The target is a bacterial DUF465 domain-containing protein. The site is a helical surface where small and aliphatic side chains lie among charged ones, and the binder is a nanobody (VHH).

Target sequence: MSIRYLAQELYQAERKVEHLEKELAALGTQPAAARVQLEADLLLAKKARQHYKALLDAKKSPPPWRTGFHS

Starting nanobody: QVQLQESGGGLVQAGGSLRLSCAASGNIFGIIYMGWYRQAPGKERELVAGIFGDGGIYYADSVKGRFTISRDNAKNTVYLQMNSLKPEDTAVYYCAVFQLLIGGGIGLELYWGQGTQVTVSS

Structure prediction before any mutation:
Amino acid sequence: MSIRYLAQELYQAERKVEHLEKELAALGTQPAAARVQLEADLLLAKKARQHYKALLDAKKSPPPWRTGFHS
Amino acid sequence: QVQLQESGGGLVQAGGSLRLSCAASGNIFGIIYMGWYRQAPGKERELVAGIFGDGGIYYADSVKGRFTISRDNAKNTVYLQMNSLKPEDTAVYYCAVFQLLIGGGIGLELYWGQGTQVTVSS
Repeated sequence: MSIRYLAQELYQAERKVEHLEKELAALGTQPAAARVQLEADLLLAKKARQHYKALLDAKKSPPPWRTGFHS
Repeated sequence: QVQLQESGGGLVQAGGSLRLSCAASGNIFGIIYMGWYRQAPGKERELVAGIFGDGGIYYADSVKGRFTISRDNAKNTVYLQMNSLKPEDTAVYYCAVFQLLIGGGIGLELYWGQGTQVTVSS
């Protein structure tokens, strides 16, 4: 997967987290089913953010053998 | 794949109690939510109670104060204690789980049990 692809997926996950946090914050009294669904979707979005951030960071960091001499 | 086994349903008189159990087995890694849903004939399936791995608990308004959801993490089992049962609680009760899947991407899968009948006679 390319750095561009991973960065785009991370961006979409970050936007989804922000959107769902706003949706949950805007909820007044409402049926538990809607809260359960939003919380599950938020956990998914947070996990996606964590996942793509880790993959992107690994792609951007040079391997240890490339950053120094074999010492 | 998650396999769900429900138990504890049956026939009970109004005012009585039942305890439902749902054991998850198979590939249980990544389960973030377990819950109970019910469906009466001619009605849509509705949430009864749910519990998240972080301890968040949710109840339908119609069962608050009468039903209690709990989880035994060591057994990957969720329980629904149903007290003060009413004829309106008559339904097939389904266990459901949300599972986070990690592979080439990130996904959320929903698994259902086969259901257990609860009948509350007046």

All structures here are models, and every verdict on binding is computed from them rather than measured. Each round alters the incumbent, the best design so far. Substituted residues are always the binder's, and the residues they touch are the target's. Numbering runs sequentially along each chain, not by an antibody scheme.

## Round 1: F52L, G104L

In CDR2, F52 rests against the target's V36, E39, A40 and L43; G104 in CDR3 has no lasting contact. True or false: would this variant outperform the incumbent?

Prediction: False, it falls far short. No reliable pose emerges. Leucine may cover this stretch of helix less well than a ring, though neither substitution is tested alone.

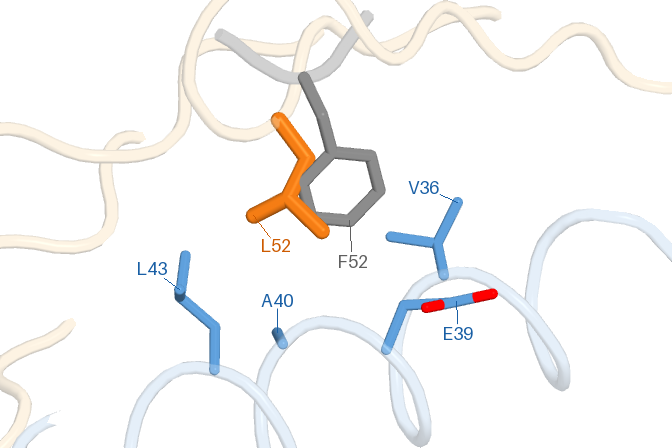
F52L beside target V36, E39, A40 and L43, with the old side chain gray, the new one orange and target residues blue. Dashes in these pictures mark polar contacts in a single prediction; the text follows the consensus of the predictions, so the two can differ.

## Round 2: Y33R, F52L

Y33 in CDR1 touches the target's V36, as F52 does. Is this pair an improvement?

Prediction: No, a large step backward. The binder's placement is uncertain. Arginine may suit a valine neighbor poorly, but the recurring F52L could also be responsible.

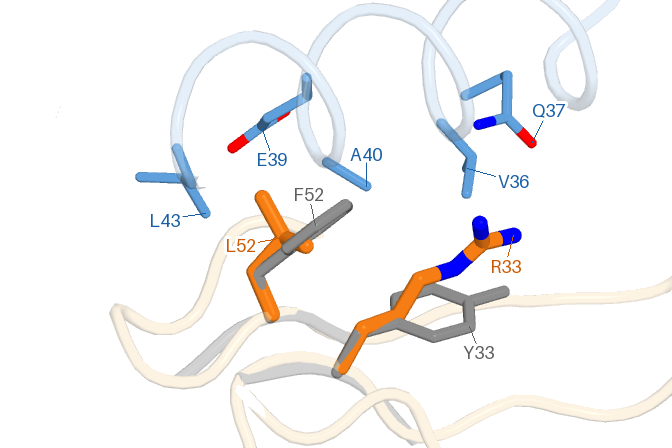
F52L and Y33R, overlaid on the earlier pose, near target V36, E39, A40 and L43.

## Round 3: I106L, L108W

In CDR3, I106 meets the target's L44, A48 and H51, while L108 meets A40 and L44. Would the variant bind any differently?

Prediction: Yes, far more weakly. It has no dependable pose. Both replacements are hydrophobic, so size or shape is the likelier problem.

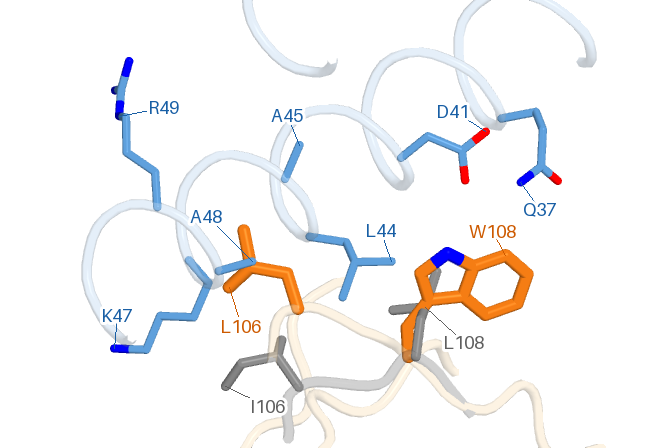
I106L and L108W, overlaid on the earlier pose, near target D41, L44 and A48.

## Round 4: F52H, Y58L, L100Y

F52 covers the patch around the target's A40. Y58 in CDR2 touches R35 and V36 and hydrogen-bonds to E39; L100 in CDR3 touches L44 and K47. Is binding unchanged?

Prediction: No, it drops sharply. The new contacts are unclear. Added polarity at 52, a lost hydroxyl at 58 or bulk at 100 could each contribute.

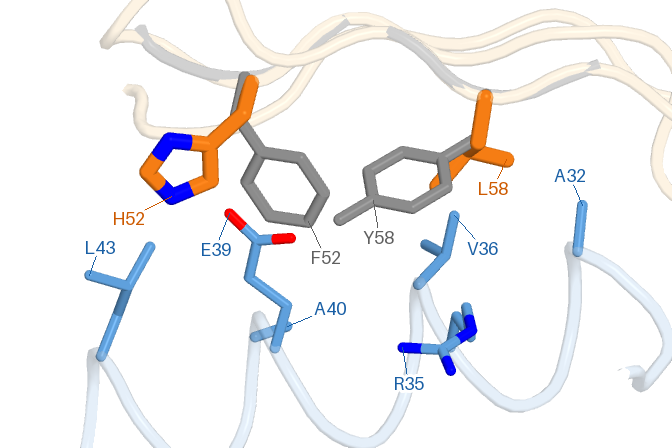
F52H and Y58L, overlaid on the earlier pose, near target R35, V36, E39 and L43.

## Round 5: F52K, D54T

F52 spans the target's V36 to L43, while its CDR2 neighbor D54 has no regular partner. What is the consequence for binding, in brief?

Prediction: Steep decline. The complex cannot be modeled with confidence. Lysine probably replaces the ring's nonpolar surface poorly, even with the target's E39 nearby, though D54T may contribute.

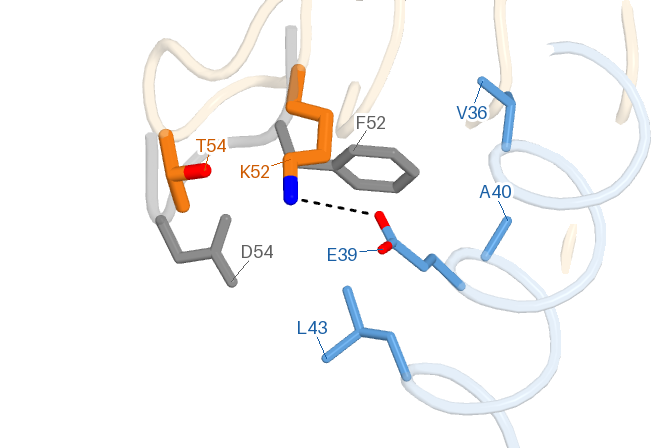
F52K and D54T with target V36, E39, A40 and L43.

## Round 6: L100A, L108P

Both leucines lean on the target's L44, with L100 also reaching K47 and L108 reaching A40. Would this variant outcompete the incumbent?

Prediction: No, it would plausibly lose by a wide margin. No clear pose results. Alanine offers less hydrophobic surface, and proline may distort the loop. The starting design remains the incumbent.

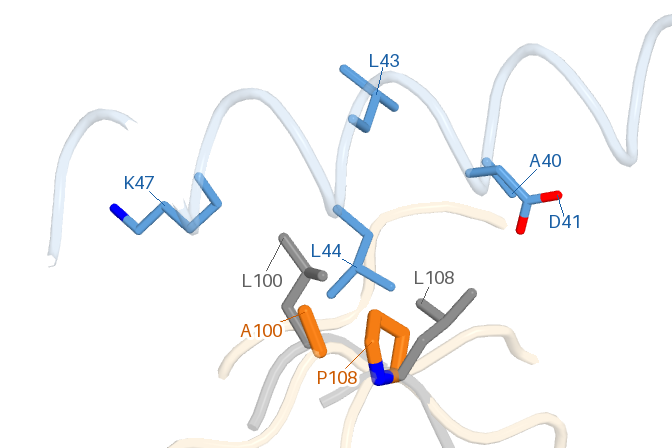
L108P and L100A, overlaid on the earlier pose, near target A40, L44 and K47.

## Round 7: G104V, G105R

Neither CDR3 glycine touches the target consistently. True or false: would this variant outperform the incumbent?

Prediction: True, it would. V104 grazes the target's M1 and Y52, and R105 brushes Y5 and Y52. Such light contacts hardly explain the gain; replacing flexible glycines may also steady the loop. Both substitutions are kept.

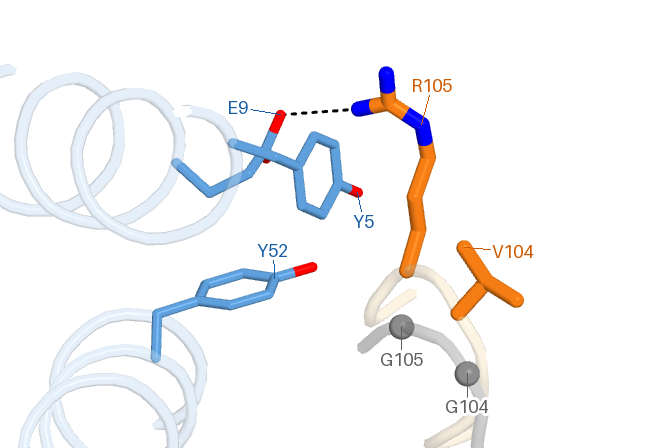
G104V and G105R with target Y5, E9 and Y52.

## Round 8: Y58S, G103A

Y58 lies against the target's R35 and V36 and hydrogen-bonds to E39; G103 in CDR3 skims H51. Is the variant an improvement?

Prediction: No, a major setback. S58 only grazes A32, V36 and E39, while A103 still skims H51. Serine seems too short to reproduce tyrosine's packing and hydrogen bond, although a cost from G103A cannot be excluded.

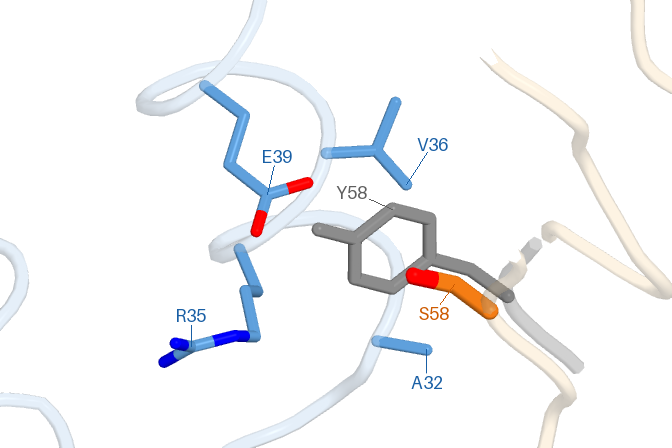
Y58S with target A32, R35, V36 and E39.

## Round 9: G56R, I106V

G56 in CDR2 has no stable partner, and I106 sits against the target's L44, K47, A48 and H51. Would the variant bind any differently?

Prediction: Yes, more strongly. R56 forms a salt bridge with the target's E39, and the smaller V106 keeps isoleucine's partners. The new charge pair is a plausible cause, though it is not isolated. Both substitutions carry forward.

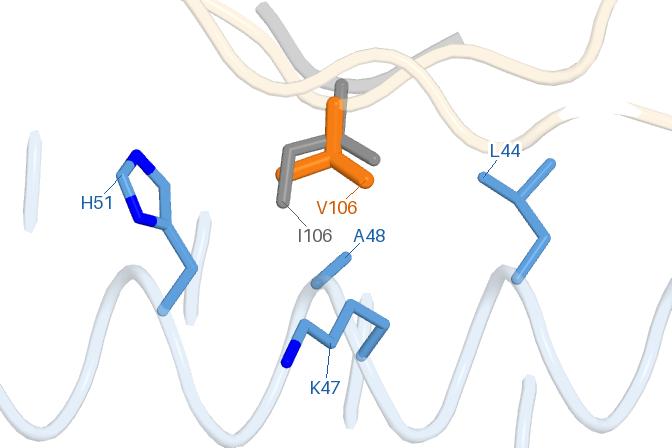
I106V with target L44, K47, A48 and H51.

## Round 10: I32Y, G103N

I32 in CDR1 touches the target's L43, and the G103 backbone now hydrogen-bonds to H51. Do these substitutions leave binding unchanged?

Prediction: No, it falls steeply. The pose is unreliable. Tyrosine might crowd L43, or asparagine might disfavor a turn that glycine allows.

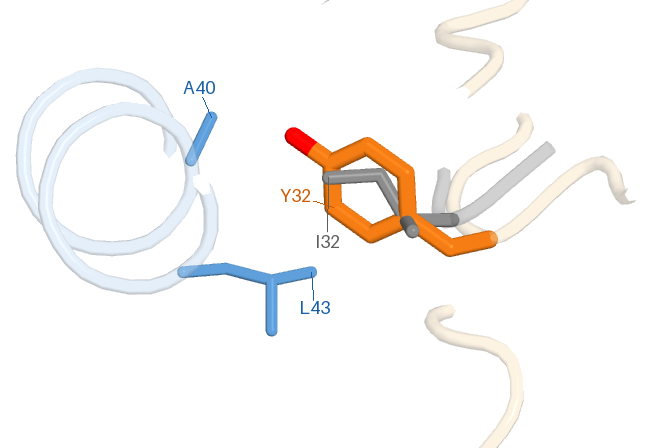
I32Y with target A40 and L43.

## Round 11: Y33H, Y58E

Both tyrosines touch the target's V36, and Y58 also engages R35 and E39. In brief, what happens to binding?

Prediction: Large decline. No convincing arrangement appears. Both replacements are more polar, and glutamate may be repelled by E39.

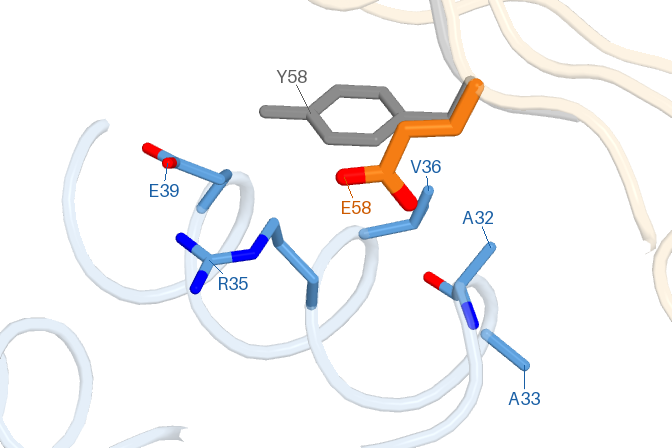
Y58E, overlaid on the earlier pose, near target R35, V36 and E39.

## Round 12: Y58Q, I102R

Y58 contacts the target's R35, V36 and E39, while I102 in CDR3 rests on K47 and H51. Would the variant outcompete the incumbent?

Prediction: No, it would plausibly lose heavily. Its contacts cannot be assigned. Glutamine lacks the ring's flat surface, and arginine may be unwelcome beside the positive K47.

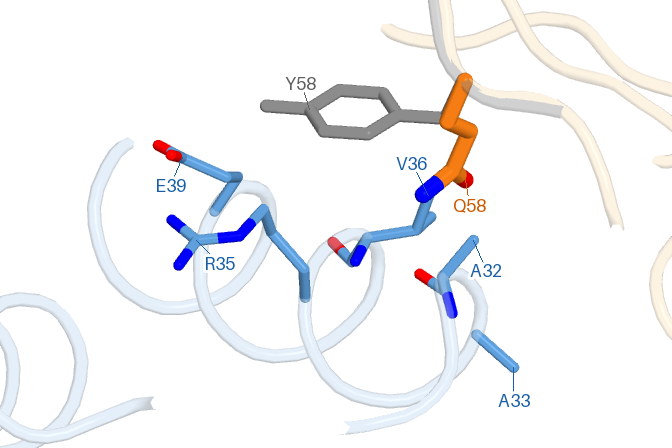
Y58Q, overlaid on the earlier pose, near target R35, V36 and E39.

## Round 13: F98Q, V106Y

In CDR3, F98 covers the target's A40, and V106 fits against L44, K47, A48 and H51. True or false: would this variant outperform the incumbent?

Prediction: False, it does far worse. Q98 trades A40 for a hydrogen bond to Q37. Y106 keeps valine's partners, reaches Y52 and hydrogen-bonds to H51, but the binder's I102 loses K47 and H51. The new bonds apparently fail to repay the lost packing.

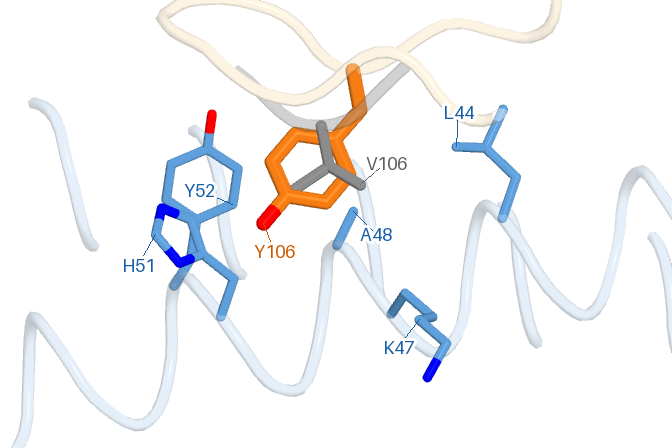
V106Y with target L44, K47, A48, H51 and Y52.

## Round 14: Y33F, F52Y, V106A

Y33 and F52 share the target's V36, and V106 occupies the patch around A48. Is this combination an improvement?

Prediction: No, a long step backward. No trustworthy pose is found. Removing a hydroxyl, adding another and trimming a valine look modest, suggesting that at least one of these positions demands a close fit.

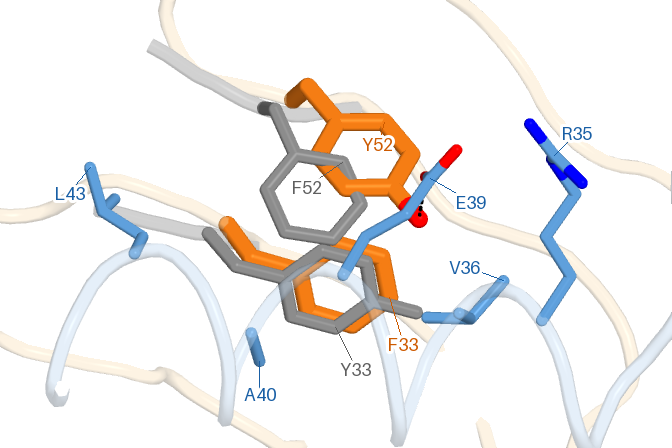
F52Y and Y33F with target V36, E39, A40 and L43.

## Round 15: Y33I, R56G

Y33 touches the target's V36, and R56 pairs with E39. Would the variant bind any differently?

Prediction: Yes, much more weakly. Its placement is doubtful. Glycine cannot form the salt bridge, but earlier designs held a pose with G56, so losing the ring at 33 probably matters too.

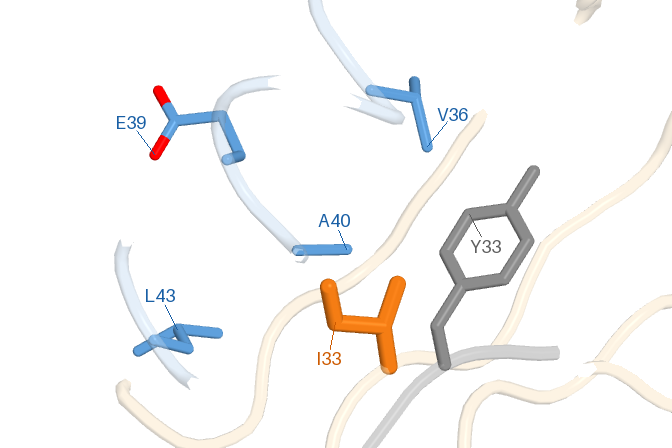
Y33I with target V36, E39, A40 and L43.

## Round 16: F52I, Y58K, R105L

F52 and Y58 both contact the target's V36 and E39, and in this incumbent R105 forms a salt bridge with E9. Is binding unchanged?

Prediction: No, it drops a long way. The model offers no firm pose. Two rings and a charge pair go at once, and any of these losses could be responsible.

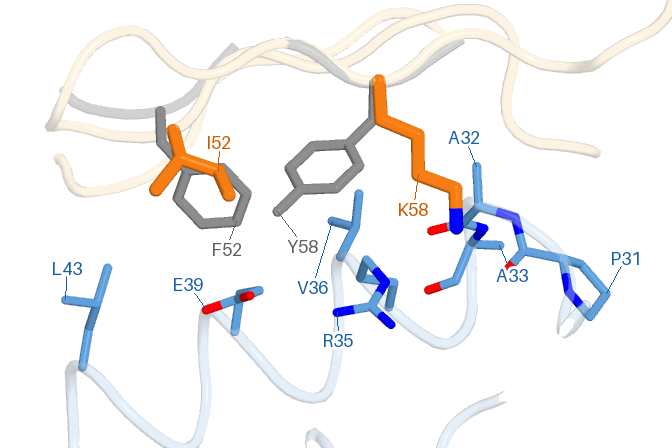
F52I and Y58K, overlaid on the earlier pose, near target R35, V36, E39 and L43.

## Round 17: R105K, L108Y

R105 pairs with the target's E9, and L108 lies on A40 and L44. What is the consequence for binding?

Prediction: Decline. K105 loses the salt bridge and merely brushes Y52, while Y108 keeps only L44. The binder's I102 and V106 also lose the target's K47, suggesting that the loop shifts, perhaps to accommodate the ring.

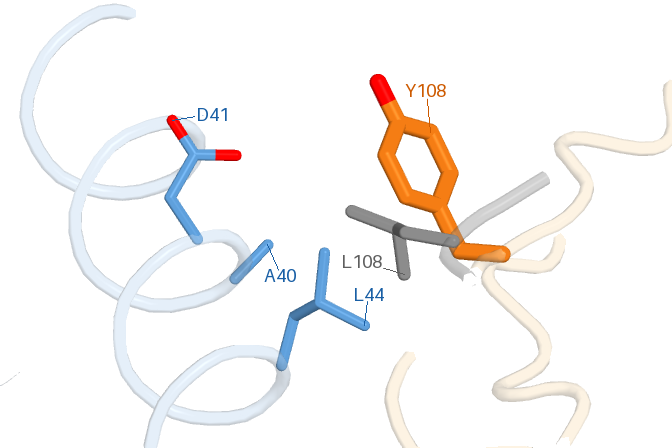
L108Y with target A40, D41 and L44.

## Round 18: F29D, R105H, G107T

F29 in CDR1 has no persistent contact. In CDR3, R105 pairs with the target's E9 and G107 grazes L44. Would this variant outcompete the incumbent?

Prediction: Yes, plausibly it would. H105 gives up the salt bridge but rests on the target's Y5 and hydrogen-bonds to Y52. D29 still has no partner, and T107 only grazes L44. Histidine's polar ring may suit these tyrosines, though its share of the gain is unknown. All three substitutions are kept.

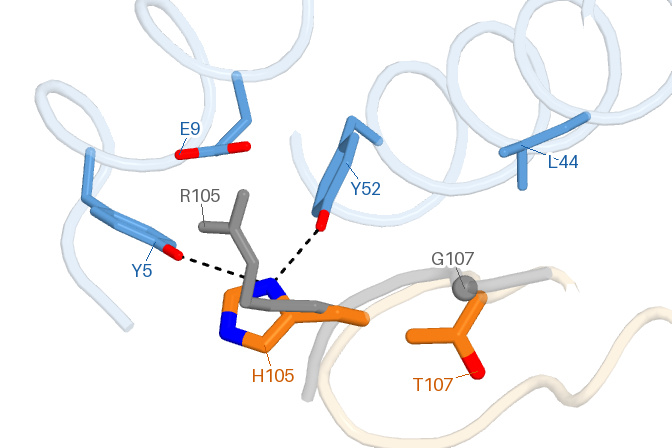
R105H and G107T with target Y5, E9, L44 and Y52.

## Which design is best overall?

The round 18 variant is predicted to bind far better than the start, from which it differs by F29D, G56R, G104V, G105H, I106V and G107T.

Final nanobody: QVQLQESGGGLVQAGGSLRLSCAASGNIDGIIYMGWYRQAPGKERELVAGIFGDGRIYYADSVKGRFTISRDNAKNTVYLQMNSLKPEDTAVYYCAVFQLLIGVHVTLELYWGQGTQVTVSS

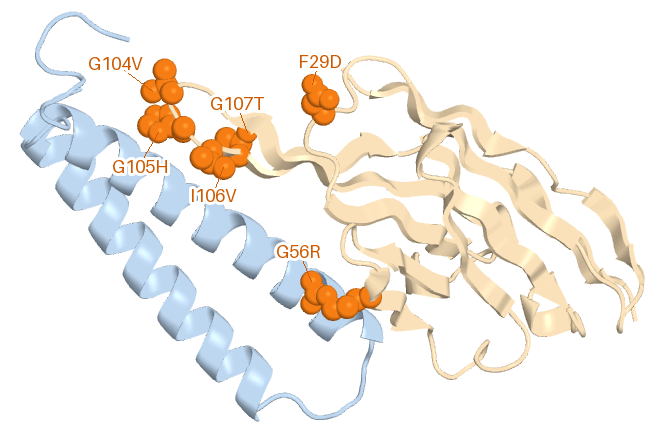
The final complex, with the target pale blue, the binder pale orange and side chains that differ from the start as orange spheres.

## What does this target want from a binder?

The predictions favor close hydrophobic packing along the target's helix from V36 to A48. Aromatic binder residues Y33, F52, Y58 and F98 cover the region around the target's V36 and A40, with framework L47 beside them on A32 and A33. Aliphatic binder residues I32, L100, I102, V106 and L108 continue the cover toward the target's H51.

At the edges, the favored design places arginine at 56 against the target's E39, valine at 104 against M1, and histidine at 105 against Y5 and Y52. The backbones of binder G103 and V104 hydrogen-bond to the target's H51.

The predictions disfavor variants that replace the aromatic residues, even conservatively, put bulky rings at 32, 100, 106 or 108, cut 100 or 106 down to alanine, or give up glycine at 103. Because substitutions always come in groups, these preferences are inferences. Every predicted gain keeps the hydrophobic center largely intact while giving side chains to peripheral glycines that have little or no contact.